A nanobody against a TUDOR domain protein, trial by trial

The target was the hypervirulence associated protein TUDOR domain-containing protein from Actinomycetota, possibly a single domain of it.

Target sequence: MRTGSLVTWKHRGGSATGKIIKIVKTGKLKVPKSSLTLNAVEGDPAVLLRLIKNAETTQIFVGHRLSSLKAKRKG

Starting nanobody, numbered sequentially along the chain: QVQLVESGGGLVQAGGSLRLSCAASGRTFSTSDMGWFRQAPGKEREFVAAIDWVLDRPYYADSVKGRFTISRDNAKNTVYLQMNSLKPEDTAVYYCAANPTVRTGLGSPSDYDYWGQGTQVTVSS

Folding the sequences together gives this model.
Amino acid sequence: MRTGSLVTWKHRGGSATGKIIKIVKTGKLKVPKSSLTLNAVEGDPAVLLRLIKNAETTQIFVGHRLSSLKAKRKG
Amino acid sequence: QVQLVESGGGLVQAGGSLRLSCAASGRTFSTSDMGWFRQAPGKEREFVAAIDWVLDRPYYADSVKGRFTISRDNAKNTVYLQMNSLKPEDTAVYYCAANPTVRTGLGSPSDYDYWGQGTQVTVSS
């Protein structure tokens, strides 16, 4: 998974989709326009994404650890 | 720092409809779970409806399912509660609530950090 990849994660019994903007391997990831800050941990980077709604990339930023993400592949 | 202002309350006859609005100000509306609660005199504040910000998935108390609809408009920073088939038992002060942090629950007042001042809904027979 790299910058620009489409990924999914679980949210309250559903599956959300986003596009990777940045991966932080060490230190802190501050999610823009949010109070959320993620600490990268050894072997599990913090990932900045844009949320996708209705097949469109939004201006909404989301943060997750890499281990919470699944690649979205379509051939 | 979210400020919430409810509107749309009033007096309505049983069987009628009202649409409540909650206008949010602040930079975190689009990343906030939003909820509606109500409190009748002498009772505790109870859950009515919520909508998460990630999937826009609605949740309802059993007592309002099929009659009330929650929705949100991120462009207007507003969440709505459409209340149909109103009953005298729906009489209460209705509060809008916001949680800009990620939590697993949506149905308890403790799940929300920010609250409006409330709007009165009175349903007469």

Nothing was measured in a lab: the structures were computed, and each effect was judged from the predicted interface.

The first trial made T31->K/V54->T/Y59->L in the starting design, which served as the baseline. The binder's T31, in CDR1, had grazed target I60, while in CDR2, V54 had rested against target H11 and Y59 had brushed target R12. Predicted affinity decreased sharply, and no reliable pose emerged. Making a nonpolar contact more polar at 54 may have hurt, but any of the three changes could have been responsible.

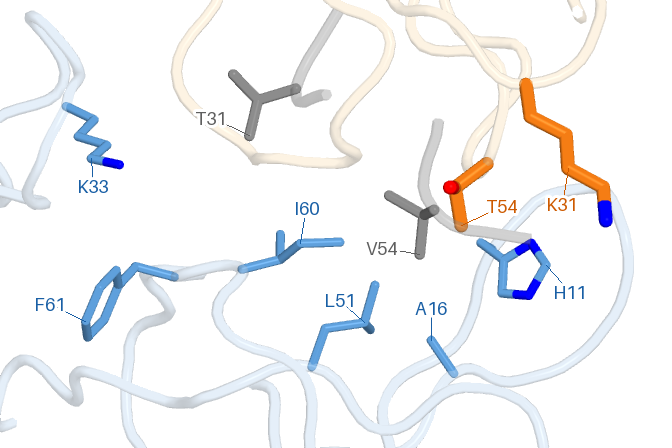
V54->T and T31->K are shown near target H11, A16, K33, L51 and I60, with old side chains gray, new ones orange and target residues blue. Dashes in these pictures mark polar contacts in a single prediction; the text counts only contacts that most of the models share.

The second trial was W53->F/T104->E/G107->L. The binder's W53, in CDR2, had lain against target L51, I60 and V62, with its backbone hydrogen-bonded to target K53. In CDR3, T104 had only skimmed target R12, and G107 had no lasting contact. The combination was computed to be favorable and became the baseline. F53 kept the backbone bond and the packing on I60 and V62, E104 bonded through its backbone to R12, and L107 made no steady contact. The binder's T31 also gained a hydrogen bond to the backbone of target K33. A smaller ring may have sufficed for the hydrophobic patch, and an acid may have suited the neighborhood of an arginine, but the credit could not be divided.

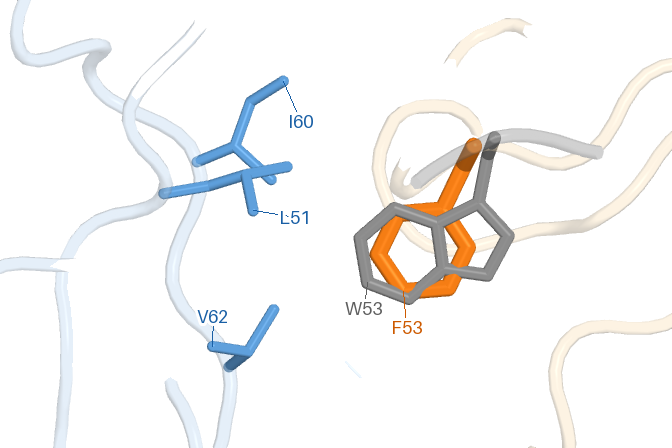
W53->F is shown with target L51, I60 and V62.

Next came R103->W alone, at a CDR3 residue whose backbone had hydrogen-bonded to target R12. This was predicted to be severely damaging, leaving no trustworthy model of the complex. Tryptophan has the same backbone groups, so that bond alone did not explain the result. Arginine's long, flexible, charged side chain may have helped the loop sit as it did.

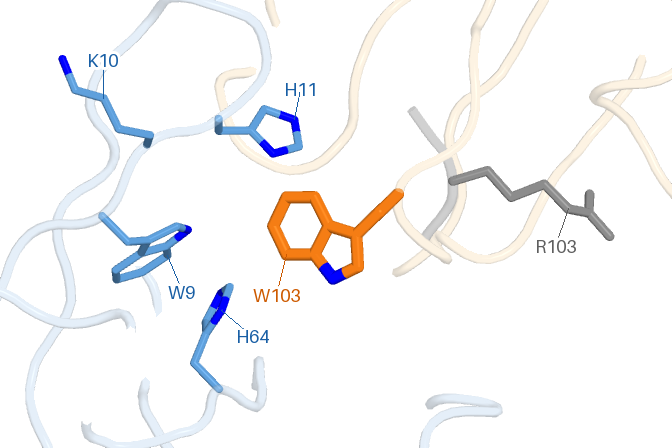
R103->W is laid onto the baseline pose near target W9, K10, H11 and H64.

The fourth trial combined D52->G/Y59->F/L106->R. In the binder's CDR2, D52 had lightly touched target H11 and R12, and Y59 had grazed R12. L106, in CDR3, had packed against that same arginine. The set was predicted to destabilize the complex greatly, and the pose became uncertain. Removing an acid and adding a positive charge beside R12 would both be expected to hurt, although neither was tested alone.

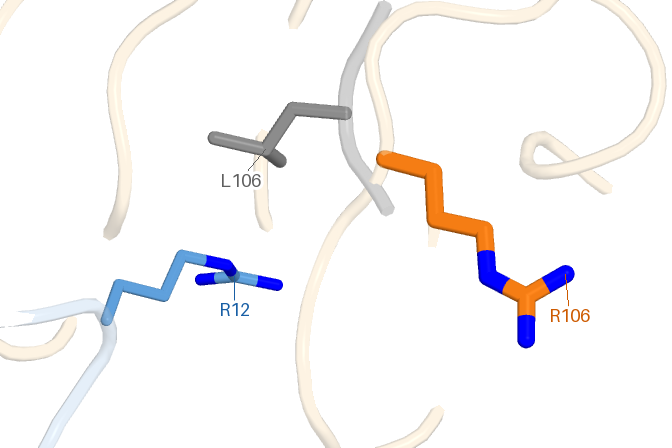
L106->R is laid onto the baseline pose beside target R12.

In the fifth trial, R27->Y/R103->M/E104->L replaced a CDR1 residue that had brushed target K33 and two CDR3 residues whose backbones had bonded to target R12. The outcome was computed to be highly unfavorable, with no dependable pose. Trading charged side chains for greasy ones may have unsettled the loop around R12, though the change at 27 could also have contributed.

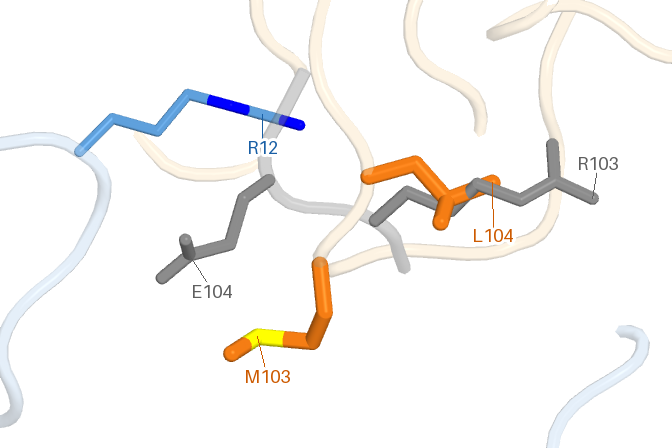
R103->M and E104->L are laid onto the baseline pose with target R12.

The sixth trial brought T28->I/L55->V/R103->S. The binder's T28, in CDR1, had leaned on target K33 and S34, and L55, in CDR2, had covered target H11, G14 and A16. R103 had its backbone bond to target R12. Predicted affinity fell steeply, and the binder could not be placed with confidence. Valine may have been too short to cover leucine's patch, but the repeated loss of R103 was an equally plausible cause.

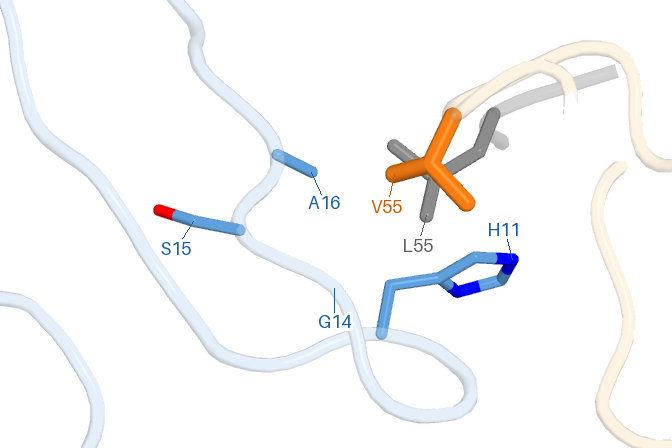
L55->V is shown against target H11, G14, S15 and A16.

Then came T31->I/D56->K/G105->L. The binder's T31 had bonded to the backbone of target K33 and touched target S34. D56, in CDR2, had formed a salt bridge with target K53, and G105, in CDR3, had skimmed target R12. These changes were predicted to be very damaging and gave no credible pose. Turning a salt bridge into a pair of like charges was an obvious suspect, though a lost hydroxyl at 31 or crowding at 105 might also have mattered.

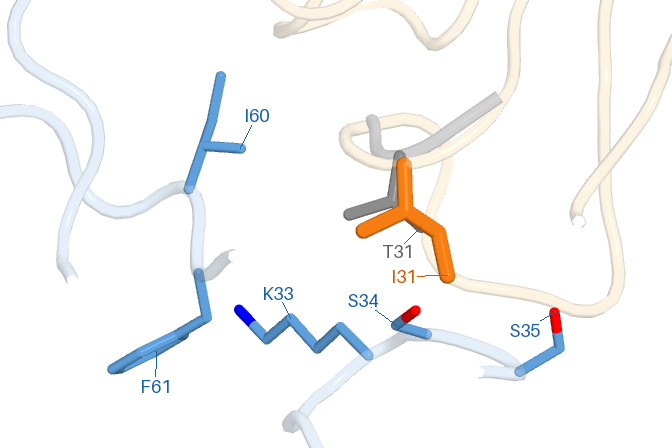
T31->I is laid onto the baseline pose near target K33, S34, S35, I60 and F61.

The eighth trial, T31->S/V54->S/R103->E, altered the binder residues that had met target K33 and S34, H11, and R12, respectively. It was computed to be strongly unfavorable, and the pose was unresolved. Serine kept a hydroxyl at 31, so the loss of nonpolar packing at 54 and the charge reversal at 103 seemed likelier causes.

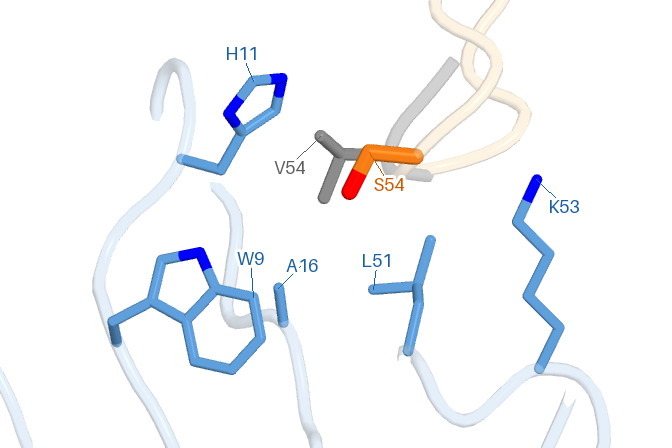
V54->S is laid onto the baseline pose near target W9, H11, A16, L51 and K53.

The ninth trial was D56->H/R57->W/P100->N. The binder's D56 had paired with target K53, its neighbor R57 had bonded to the backbone of target R12, and the backbone of P100, in CDR3, had bonded to target S35. A large destabilization of the complex was predicted, with no convincing pose. Giving up a salt bridge, a flexible hydrogen-bond donor and proline's rigidity at once offered several inseparable explanations.

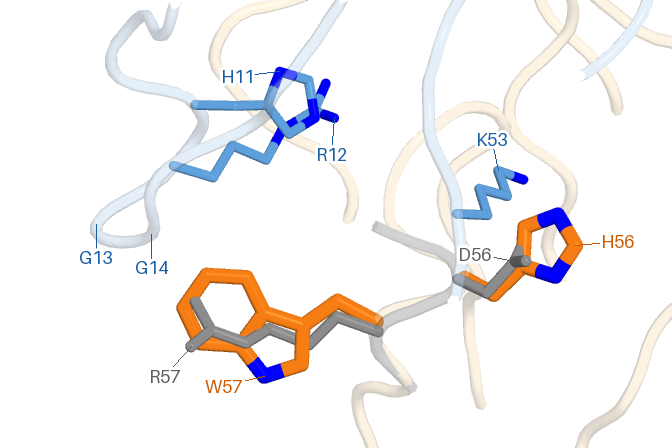
R57->W and D56->H are laid onto the baseline pose with target H11, R12, G13, G14 and K53.

In the tenth trial, the changes were T31->Q/D52->N/L106->D. The binder's T31 had engaged target K33 and S34, D52 had grazed target H11 and R12, and L106 had rested on R12. Predicted affinity dropped heavily, and no pose could be trusted. Both charges had now appeared at 106 in unfavorable sets, hinting that nonpolar packing on the arginine mattered. Both sets had also removed the acid at 52, however, so the cause remained open.

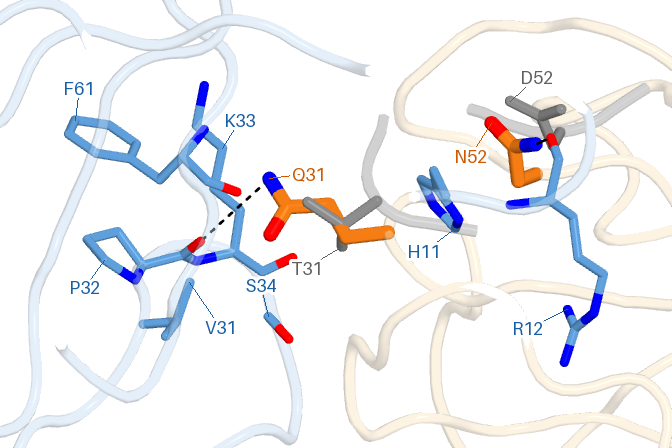
T31->Q and D52->N are shown near target H11, R12, V31, K33 and S34.

The eleventh trial made only N99->S, at a CDR3 residue with no steady target contact. It was predicted to stabilize the complex greatly and became the baseline. S99 made no lasting contact either, but the pose shifted. The binder's S32 now packed on target I60, and D52 hydrogen-bonded to target H11 and packed against target R12. In exchange, the binder's T31 lost its bond to target K33, F53 left target V62, and L55 left target A16. The effect was presumably indirect, with the smaller side chain perhaps letting CDR3 settle differently.

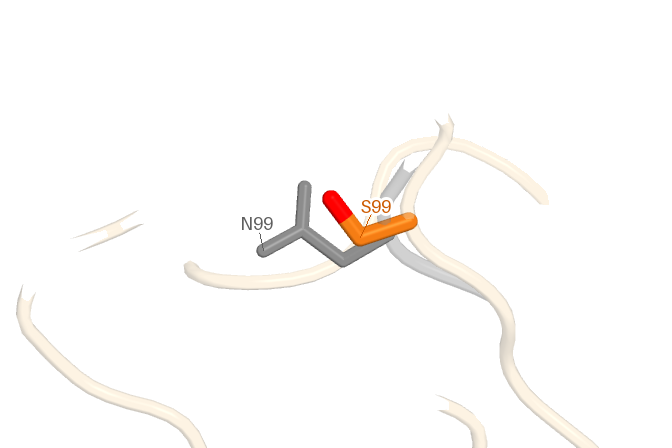
N99->S is shown with the old binder laid onto the new pose and no target residue close enough to draw.

The twelfth trial tested V54->N by itself. In the shifted pose, the binder's valine had nestled against target H11, A16 and L51. The change was computed to be deeply unfavorable, leaving no reliable pose. A polar amide probably suited this largely nonpolar site poorly, a reading consistent with the earlier sets containing threonine or serine here.

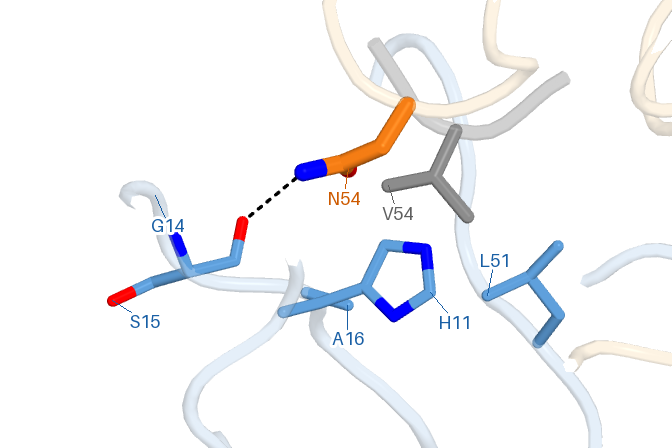
V54->N is shown with target H11, G14, S15, A16 and L51.

The next trial was T31->S alone, at a binder residue that by now only brushed target I60. It was predicted to be tolerated, with affinity about unchanged, and the baseline stayed as it was. Serine made the same light contact, and the binder's V102 picked up packing on target L51. Threonine's methyl group apparently mattered little in this pose, although that said little about larger replacements.

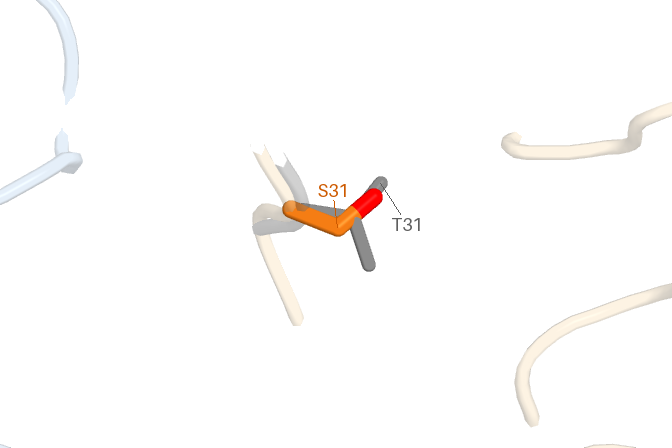
T31->S is shown with no target residue near enough to draw.

The fourteenth trial made F53->E. The binder's phenylalanine had packed on target L51, K53 and I60 and bonded to that lysine through its backbone. Predicted affinity decreased. Glutamate kept the backbone bond and the packing on the lysine, and even added a salt bridge to it. But it no longer packed on L51 or I60, and the binder's S32 also lost I60. The new charge pair seemingly could not repay the loss of hydrophobic cover that either aromatic ring had provided.

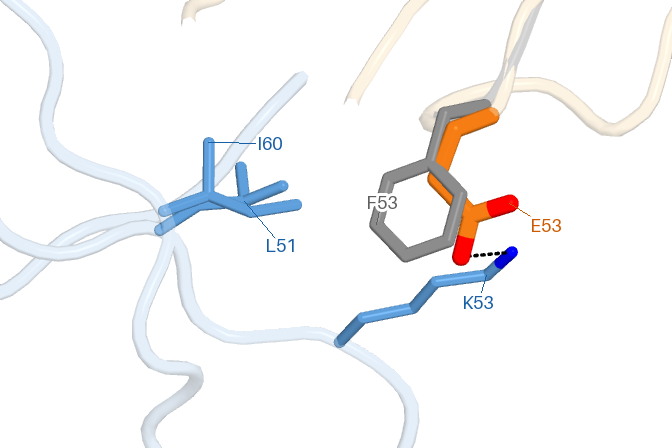
F53->E is shown with target L51, K53 and I60.

Then came D52->Y/V54->T/P100->W. The binder's D52 had hydrogen-bonded to target H11 and formed a salt bridge with target R12, V54 had sat on target H11, A16 and L51, and P100 had lain against target K33 and S34. The set was predicted to be severely damaging, and the pose was uncertain. The lost salt bridge, the hydroxyl at 54 and the two bulky rings were all possible causes.

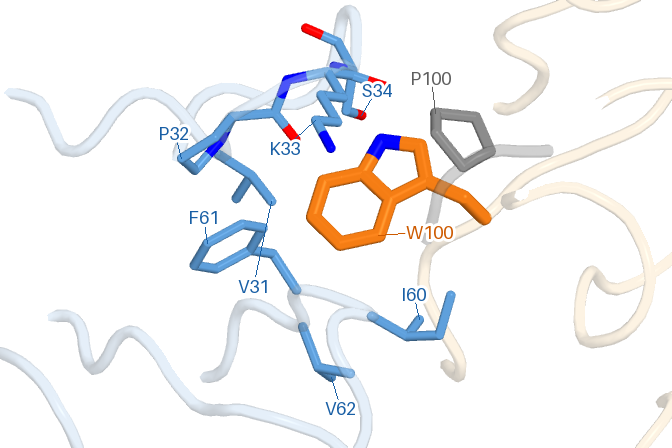
P100->W is shown near target V31, P32, K33, S34, I60, F61 and V62.

The sixteenth trial was T101->Y. This CDR3 threonine had packed on target V31 and hydrogen-bonded to the backbone of target F61. The change was predicted to destabilize the complex substantially. Tyrosine lay against target S34 and L36 instead, while the binder's P100 and D113 lost their packing on S34 and R103 lost a hydrogen bond to target S35. The ring was probably too large for threonine's place and disturbed its neighbors' hold on the target loop.

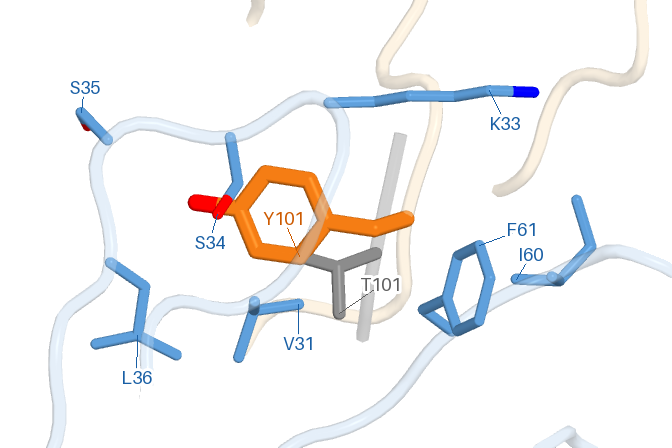
T101->Y is shown near target V31, K33, S34, S35, L36, I60 and F61.

The best design overall came from the eleventh trial and carried W53->F/N99->S/T104->E/G107->L. Its predicted affinity was far above that of the start, and its interface was modelled with confidence.

Final sequence: QVQLVESGGGLVQAGGSLRLSCAASGRTFSTSDMGWFRQAPGKEREFVAAIDFVLDRPYYADSVKGRFTISRDNAKNTVYLQMNSLKPEDTAVYYCAASPTVREGLLSPSDYDYWGQGTQVTVSS

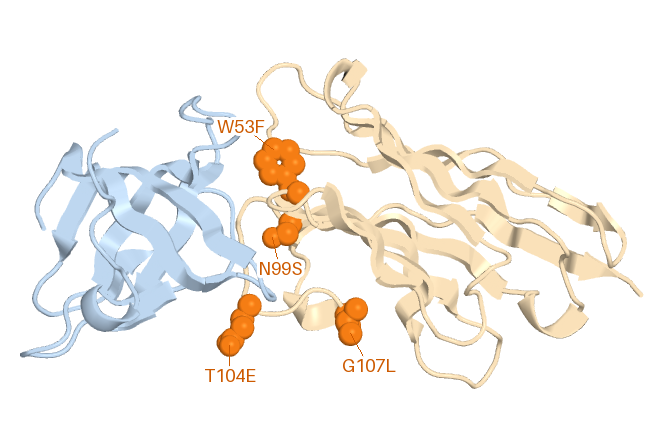
The whole final complex is shown with the target pale blue, the binder pale orange and the side chains that differ from the start as orange spheres.

Taken together, the predictions favored a binder that surrounded target R12, with acids at 33 and 52, leucine at 106, and hydrogen bonds from R57 and the backbone of 103 to 105. They favored nonpolar cover for target H11, A16, L51 and I60, supplied by an aromatic ring at 53, valine at 54 and leucine at 55, with the binder's D56 paired to target K53. They also favored serine over asparagine at 99, a compact threonine at 101 and arginine at 103, with the binder's P100, D113 and Y114 holding the target loop from K33 to S35.

The clearest things to avoid, by these predictions, were a polar or charged side chain at 53 or 54 and a bulky ring at 101 or 103. Positive charges facing target R12 or K53 also looked unwise, though that evidence came only from combined changes.